Mutating a minibinder against methyltransferase-like protein 9

A methionine sits on a leucine-rich strand of methyltransferase-like protein 9, where the target offers both backbone hydrogen bonds and a hydrophobic surface to a 65-residue minibinder.

Target sequence: MFSDCCRLLGRGSMFVFSHRQFTQLLDVDHSWKADLLLDIGAGDGAVTEVMDRHFRSVHVTEISPIMRRVLAGKGYEVLDAHKWMEKKELYDVISCLNVLDRCDCPLALLENMKNSLKIGTGRLILAMVLPVKQYVESGK

Starting binder: VSDDDDDDDGQAFFVIDRELWDAPRAYVYDKNQKLIKEFDLTIDPDEDHWRALKDAIDEVEEEQQ

Predicted structure:
């Protein structure tokens, strides 16, 4: 198994969003609190740390054995990648950041995340990298 | 056309309320974390990569029935 390959991919310090962007996305302020976050594919937890102040408990999934140990060392509950979806209607927020475009079964992942969100208030955050071409406003 | 396409692209985020699953809200930021575009994915996706994501989201909705 290639646990060191995930380390070589360099995702431990990858920037996804700031705390300011996180609060903008959810339309909340810094005092907002909720019970549970699930961070899918959390890597080394650097982005998880951006969010965790808002939650009483943080659950994560990660397939790399090295990263799972890092996440546990940060105090997050590291879930089994094949059983986390058994938790229904539980999470106030699920984050799935730069994972969906590299997973084998994106529809199943989306369905599982939807079913694990808390009824009424549950929200999913997805992140994807885009090619964004800047337009020149030149009288066209 | 063989333009110089740079790869310092921004990031897109989508926020989906469980109770409004077919109406994701999209947020596009530039490389400096400036919000440059905000829209509902249900109204008028104008590129193929938005449509593929929307189709996947909608398929999940259908499986809930």
């Amino acid at each position: 198994m290639f646990s060191d390959c995930c380390r070589l991919l360099g995702r431990g310090s990858m920037f996804v969003f700031s705390h300011r962007q996180f609060t903008q996305l959810l339309d909340v302020d810094h005092s907002w609190k909720a019970d549970l976050l699930l961070d899918i594919g959390a890597g080394d937890g650097a982005v998880t740390e951006v969010m965790d102040r808002h939650f009483r408990s943080v659950h994560v999934t990660e397939i790399s054995p090295i990263m799972r140990r890092v996440l546990a060392g940060k105090g997050y509950e590291v879930l089994d990648a094949h059983k986390w979806m058994e938790k229904k209607e539980l999470y106030d927020v699920i984050s799935c950041l730069n994972v969906l475009d590299r997973c084998d079964c994106p529809l199943a992942l989306l369905e599982n995340m939807k079913n694990s969100l808390k009824i009424g208030t549950g929200r999913l955050i997805l992140a994807m990298v885009l090619p964004v071409k800047q337009y020149v406003e030149s009288g066209k | 056309v063989s333009d110089d396409d740079d790869d310092d692209d921004g990031q897109a985020f989508f926020v989906i309320d469980r109770e409004l699953w077919d109406a994701p809200r999209a947020y596009v930021y530039d490389k400096n974390q400036k919000l440059i575009k905000e829209f509902d994915l249900t109204i008028d996706p104008d590129e193929d990569h938005w449509r593929a994501l929307k189709d996947a989201i909608d398929e999940v909705e259908e499986e809930q029935q």

Nothing here is measured in the lab: every structure and outcome is a computed prediction.

That methionine is Met128. In the starting model, the binder's first strand pairs with the target's, with binder Ala12, Phe14 and Ile16 hydrogen bonded to the backbone of target Met128, Leu126 and Leu124, respectively. The binder's second strand meets target Gln21, Gln24 and Leu25, while its helix reaches target Leu107 and Leu110. Mutations are always in the binder, and residues numbered above 65 are always the target's. The starting design is the first running best.

Trial 1. With p.Asp9Glu, predicted binding is unchanged, and the mutation is not kept. The binder's loop aspartate only grazes target Leu130, and the longer glutamate, with the same charge, finds no stable partner. Neighbouring binder Gly10 loses its backbone hydrogen bond to Leu130 at no apparent cost.

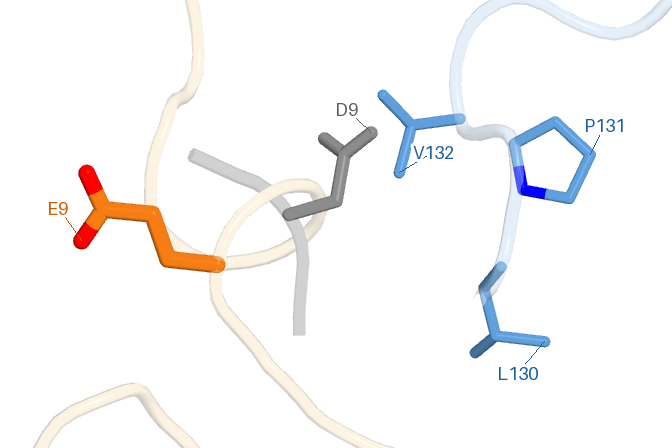
The p.Asp9Glu site near target Leu130, Pro131 and Val132, with the old side chain gray, the new one orange and target residues blue. The close-ups each come from a single predicted structure, whose polar contacts are dashed; only those that persist from model to model count as bonds in the text.

Trial 2. Combining p.Gln11Gly/p.Phe14Leu/p.Trp21Glu gives a large predicted loss and is discarded. On the binder's first strand, Gly11 lacks the glutamine's hydrogen bonds to Asn98 and Met128, while Leu14 keeps its backbone pairing but loses the ring's packing against Leu126 and Met128. In the following loop, Glu21 abandons the tryptophan's contacts with Lys114 and Leu124, and the pose shifts. Stripping aromatic rings from a hydrophobic surface is a plausible cause, though no mutation is isolated.

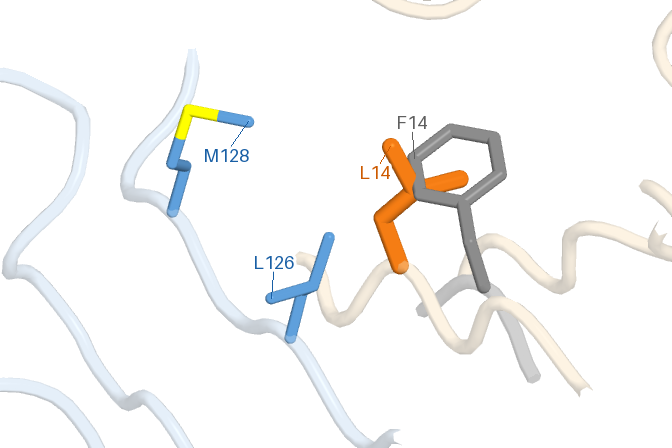
The p.Phe14Leu site with target Leu126 and Met128.

Trial 3. The second-strand mutation p.Tyr29Pro is predicted to be neutral and is not retained. Tyrosine lies against target Gln21 and hydrogen bonds to target Gln24, whereas proline hardly reaches the former. The binder repositions, and its Trp21 gains Leu110 and Leu117, which may offset the lost contacts.

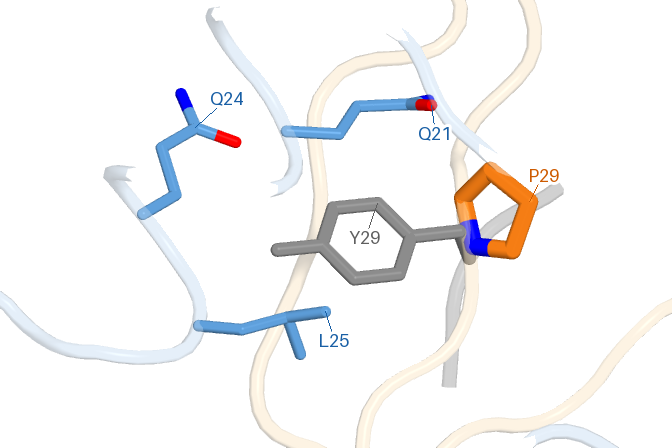
The p.Tyr29Pro site with target Gln21, Gln24 and Leu25.

Trial 4. Combining p.Arg18Lys/p.Gln33Gly/p.Lys54Met gives a large predicted gain and becomes the running best. Binder Lys18 reproduces the arginine's loop contacts, including hydrogen bonds to the backbone of Lys114 and Leu117. Binder Gly33, in another loop, gives up contacts with target Phe15 and Ser18. On the helix, Met54 packs against Met128 and Val132, where lysine had no lasting contact. The pose shifts, bringing binder Asp48 onto Leu107 and taking binder Val60 off Leu110. The new hydrophobic contact is an attractive explanation, but the three mutations share the credit.

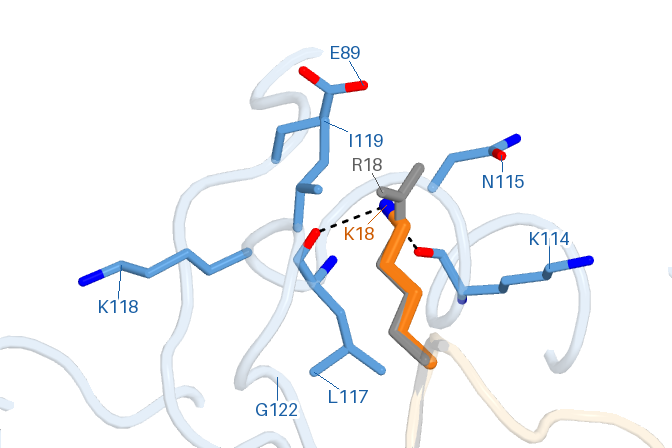
The p.Arg18Lys site with target Lys114, Leu117, Ile119 and Gly122.

Trial 5. After p.Ile16Tyr, the modelled interaction is about as strong as before, so isoleucine stays. Tyrosine preserves the strand's backbone bond and packing with target Leu124 and also reaches Leu126, while binder Asp48 loses Leu107. There appears to be room for a ring here, without any net reward.

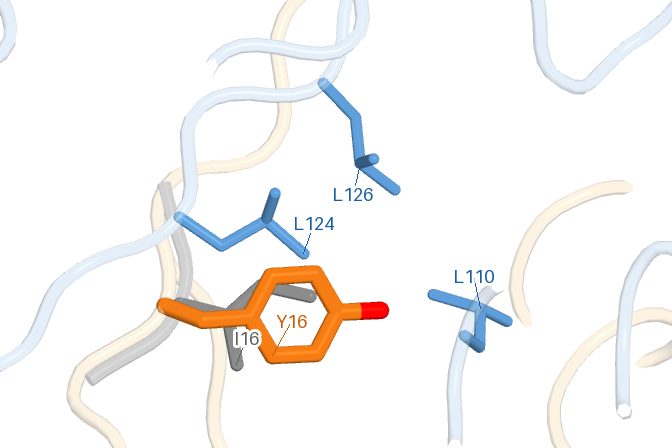
The p.Ile16Tyr site with target Leu110, Leu124 and Leu126.

Trial 6. The first-strand mutation p.Ala12Ile is predicted to boost binding and joins the running best. Like alanine, isoleucine pairs with the backbone of Met128 and rests against Leu130, but its branched side chain probably suits a strand better and covers more hydrophobic surface. The binder's helix gains contacts too, Ile57 with Met128 and Glu61 with Leu130. Binder Gln11 loses its hydrogen bonds, suggesting that they are dispensable.

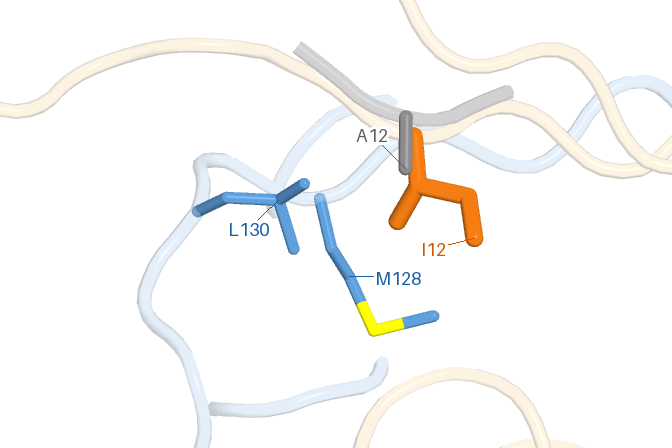
The p.Ala12Ile site with target Met128 and Leu130.

Trial 7. With p.Leu35Val/p.Val60Ala/p.Gln65Glu, predicted binding is reduced, and the set is dropped. Binder Leu35, in a loop, and Val60, in the helix, only brush target Gln24 and Leu130, and their smaller replacements lose even that. The binder's last residue has no stable contact in either form. Binder Tyr29 also lets go of target Gln24, but a similar loss is tolerated in trial 3, so the contacts do not clearly explain this result.

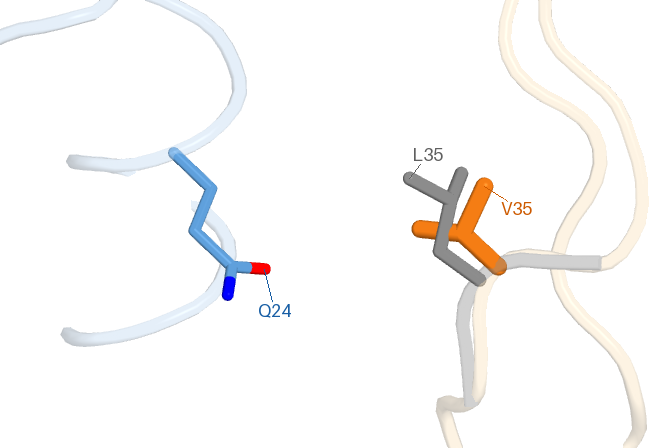
The p.Leu35Val site with target Gln24.

Trial 8. The set p.Gly10Tyr/p.Asp44Gly/p.Arg51Lys is predicted to be neutral, leaving the running best in place. Binder Tyr10 keeps the loop's backbone bond to Leu130 and adds packing against it, while binder positions 44 and 51 remain out of contact. Binder Ile12 already covers that leucine, so further packing may add little.

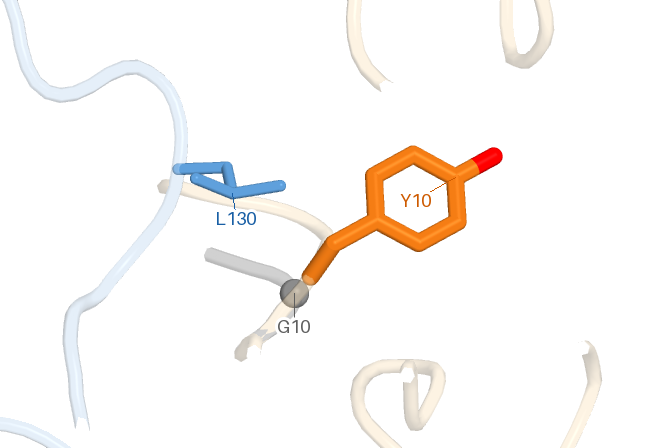
The p.Gly10Tyr site with target Leu130.

Trial 9. Making p.Asp17Glu leaves predicted binding unchanged, and aspartate stays. Either acid lies against target Arg123 from the end of the binder's first strand. The complementary charge is preserved, and the extra methylene seems to matter little.

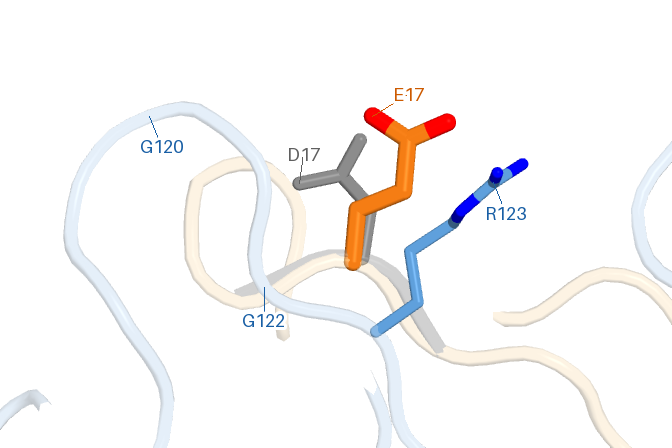
The p.Asp17Glu site with target Gly120, Gly122 and Arg123.

Trial 10. With p.Asp4Tyr/p.Gln11Ala/p.Leu53Ser, the modelled interaction gets weaker, and none is kept. Binder position 4 has no stable partner before or after. On the strand, Ala11 trades the glutamine's scattered light contacts for packing against target Phe15. On the helix, Ser53 loses the leucine's glancing contacts with Leu100, Leu110 and Leu126. A small polar group probably suits that greasy neighbourhood poorly, although its effect is not tested alone.

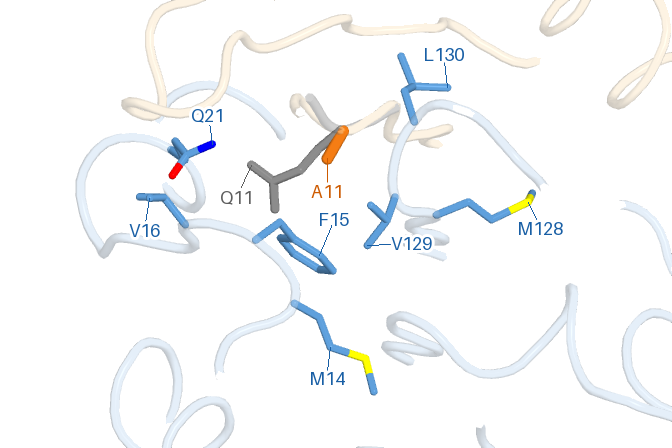
The p.Gln11Ala site with target Phe15, Val16, Met128 and Leu130.

Trial 11. The charge reversal p.Asp55Lys is predicted to be neutral and is not adopted. Neither side chain engages the target from this helix position, which probably explains the indifference to charge. Adjacent binder Met54 picks up Tyr135 without evident benefit.

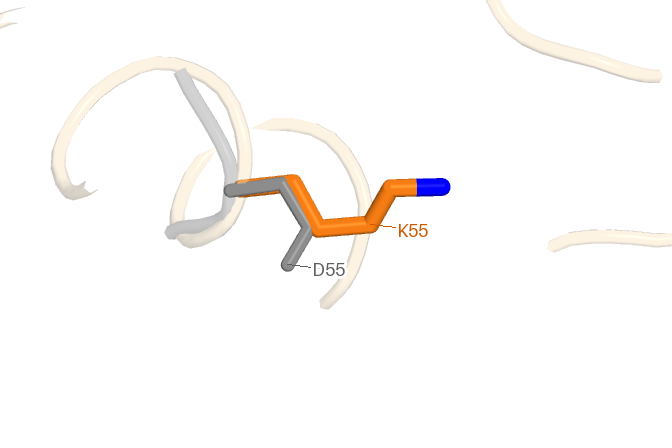
The p.Asp55Lys site, with no target residue near enough to draw.

Trial 12. Together, p.Asp3Asn/p.Asp17Gln/p.Asp58Pro are predicted to diminish binding and are set aside. Binder Gln17 still lies against Arg123, though without a negative charge, and binder positions 3 and 58 have no stable contacts in either form. Further along the helix, binder Glu61 loses Leu130, Pro131 and its hydrogen bond to Val132. Proline may distort the helix, but the lost charge could also contribute.

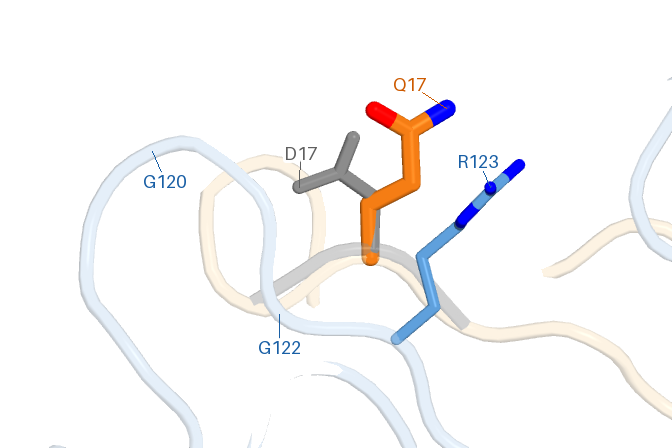
The p.Asp17Gln site with target Gly120, Gly122 and Arg123.

Trial 13. For p.Tyr27Phe, there is no predicted gain or loss, and tyrosine stays. Both rings rest on target Leu25 from the binder's second strand, so the hydroxyl appears unnecessary. Binder Tyr29 stops packing against target Gln24 with no evident penalty.

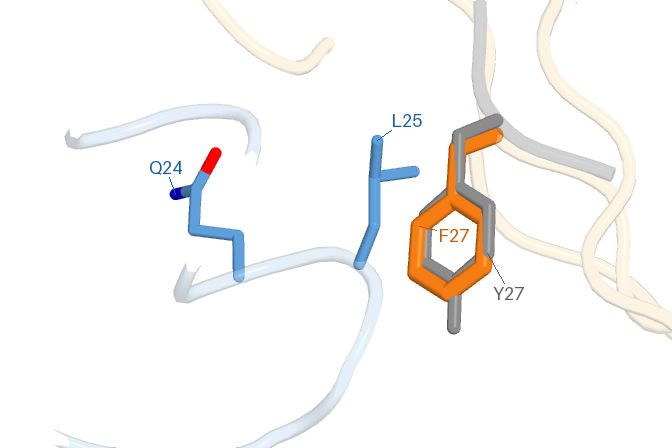
The p.Tyr27Phe site with target Gln24 and Leu25.

Trial 14. The set p.Ile16Asp/p.Gly33His/p.Glu61Gln is predicted to be deleterious and is not carried forward. Binder Asp16 holds the backbone bond to Leu124 but loses the side-chain packing, and binder Trp21 loses Leu117. Binder His33 gains target Phe15, while Gln61 retains the glutamate's contacts with Leu130, Pro131 and Val132. The likeliest cause, though not isolated, is a carboxylate facing leucine, where both isoleucine and tyrosine are accommodated.

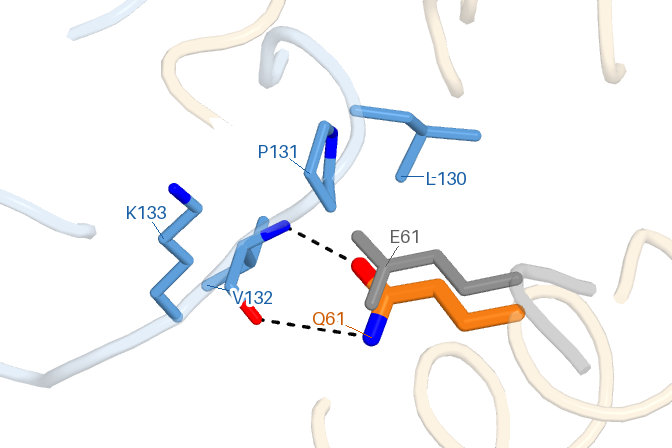
The p.Glu61Gln site with target Leu130, Pro131, Val132 and Lys133.

Trial 15. With p.Gln64Leu, predicted binding stays level, and the running best stands. Both side chains merely skim target Leu130 from the end of the binder's helix, probably too distantly for added hydrophobicity to help.

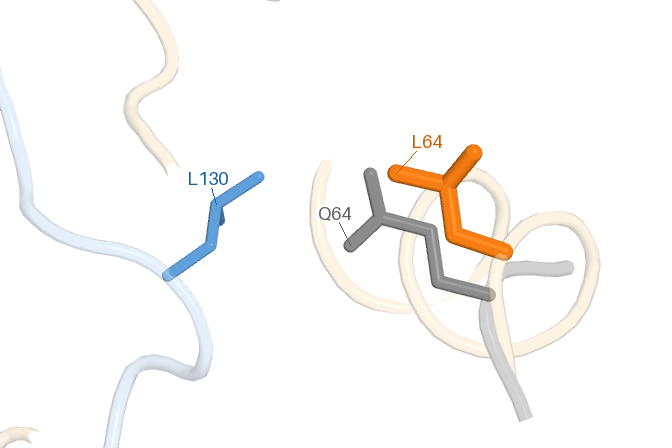
The p.Gln64Leu site with target Leu130.

Trial 16. After p.Asp17Phe, the modelled interaction gets much weaker, and the mutation is rejected. Whereas aspartate lies against Arg123, phenylalanine packs against Leu124 and Leu126 and makes the backbone bond to Leu124 previously made by binder Ile16. The pose shifts, and binder Gly10 and Ile12 lose their backbone bonds to Leu130 and Met128. It looks as though the ring seeks the hydrophobic face and pulls the strand out of register.

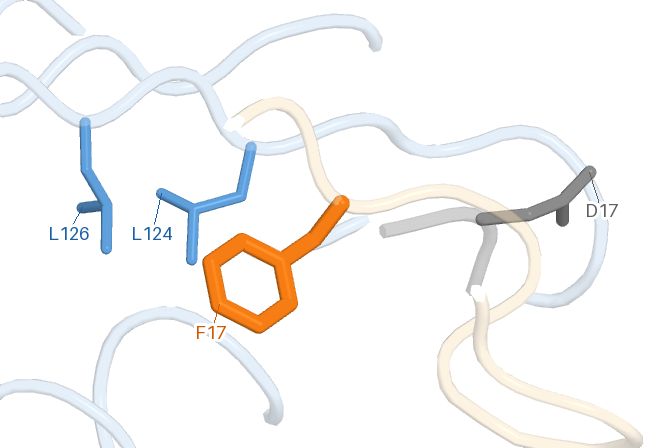
The p.Asp17Phe site with target Leu124 and Leu126, the old binder overlaid on the new pose.

Trial 17. Combining p.Asp9Leu/p.Phe14Leu/p.Met54Gln produces a predicted loss and is not kept. Binder Leu9 turns a faint contact with Leu130 into real packing. However, binder Leu14 holds Leu126 but no longer reaches Met128, and Gln54 leaves Val132, only grazing Tyr135. Thinner hydrophobic cover at either site could be responsible. Both designs carrying Leu14 fare worse, but neither isolates it.

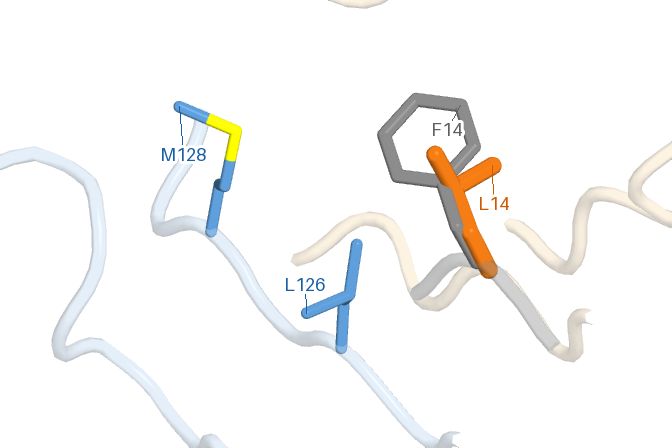
The p.Phe14Leu site with target Leu126 and Met128.

The overall best is the design from trial 6, carrying p.Ala12Ile/p.Arg18Lys/p.Gln33Gly/p.Lys54Met. It shows a large predicted gain over the start, and its interface is modelled with confidence.

Final binder: VSDDDDDDDGQIFFVIDKELWDAPRAYVYDKNGKLIKEFDLTIDPDEDHWRALMDAIDEVEEEQQ

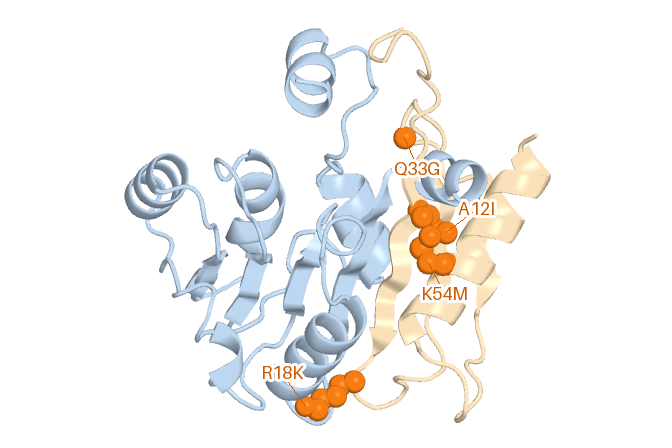
The whole final complex, with the target pale blue, the binder pale orange and side chains that differ from the start as orange spheres.

For this target, the predictions favor a binder strand paired in register with target Leu124, Leu126 and Met128, with substantial hydrophobic side chains along it. On the binder, that means isoleucine over alanine at 12, probably phenylalanine at 14, and isoleucine or tyrosine at 16. Binder position 17 suits either acid beside Arg123, and lysine or arginine at 18 reaches the backbone of Lys114 and Leu117. Binder Phe13, Val15 and an aromatic ring at 27 cover target Leu25, while binder Trp21 covers Leu117 and Leu124.

The favored model also lays the binder's helix across the adjoining hydrophobic surface, with Trp50 against Leu100, Leu107 and Met128, Met54 and Ile57 against Val132, and Glu61 hydrogen bonded to the Val132 backbone. Peripheral substitutions made alone bring no predicted benefit. The clearest thing to avoid is phenylalanine at binder position 17. Less certainly, since the evidence comes from combined mutations, the predictions disfavor acids at binder positions 16 and 21, polar replacements at 53 and 54, and proline within the helix.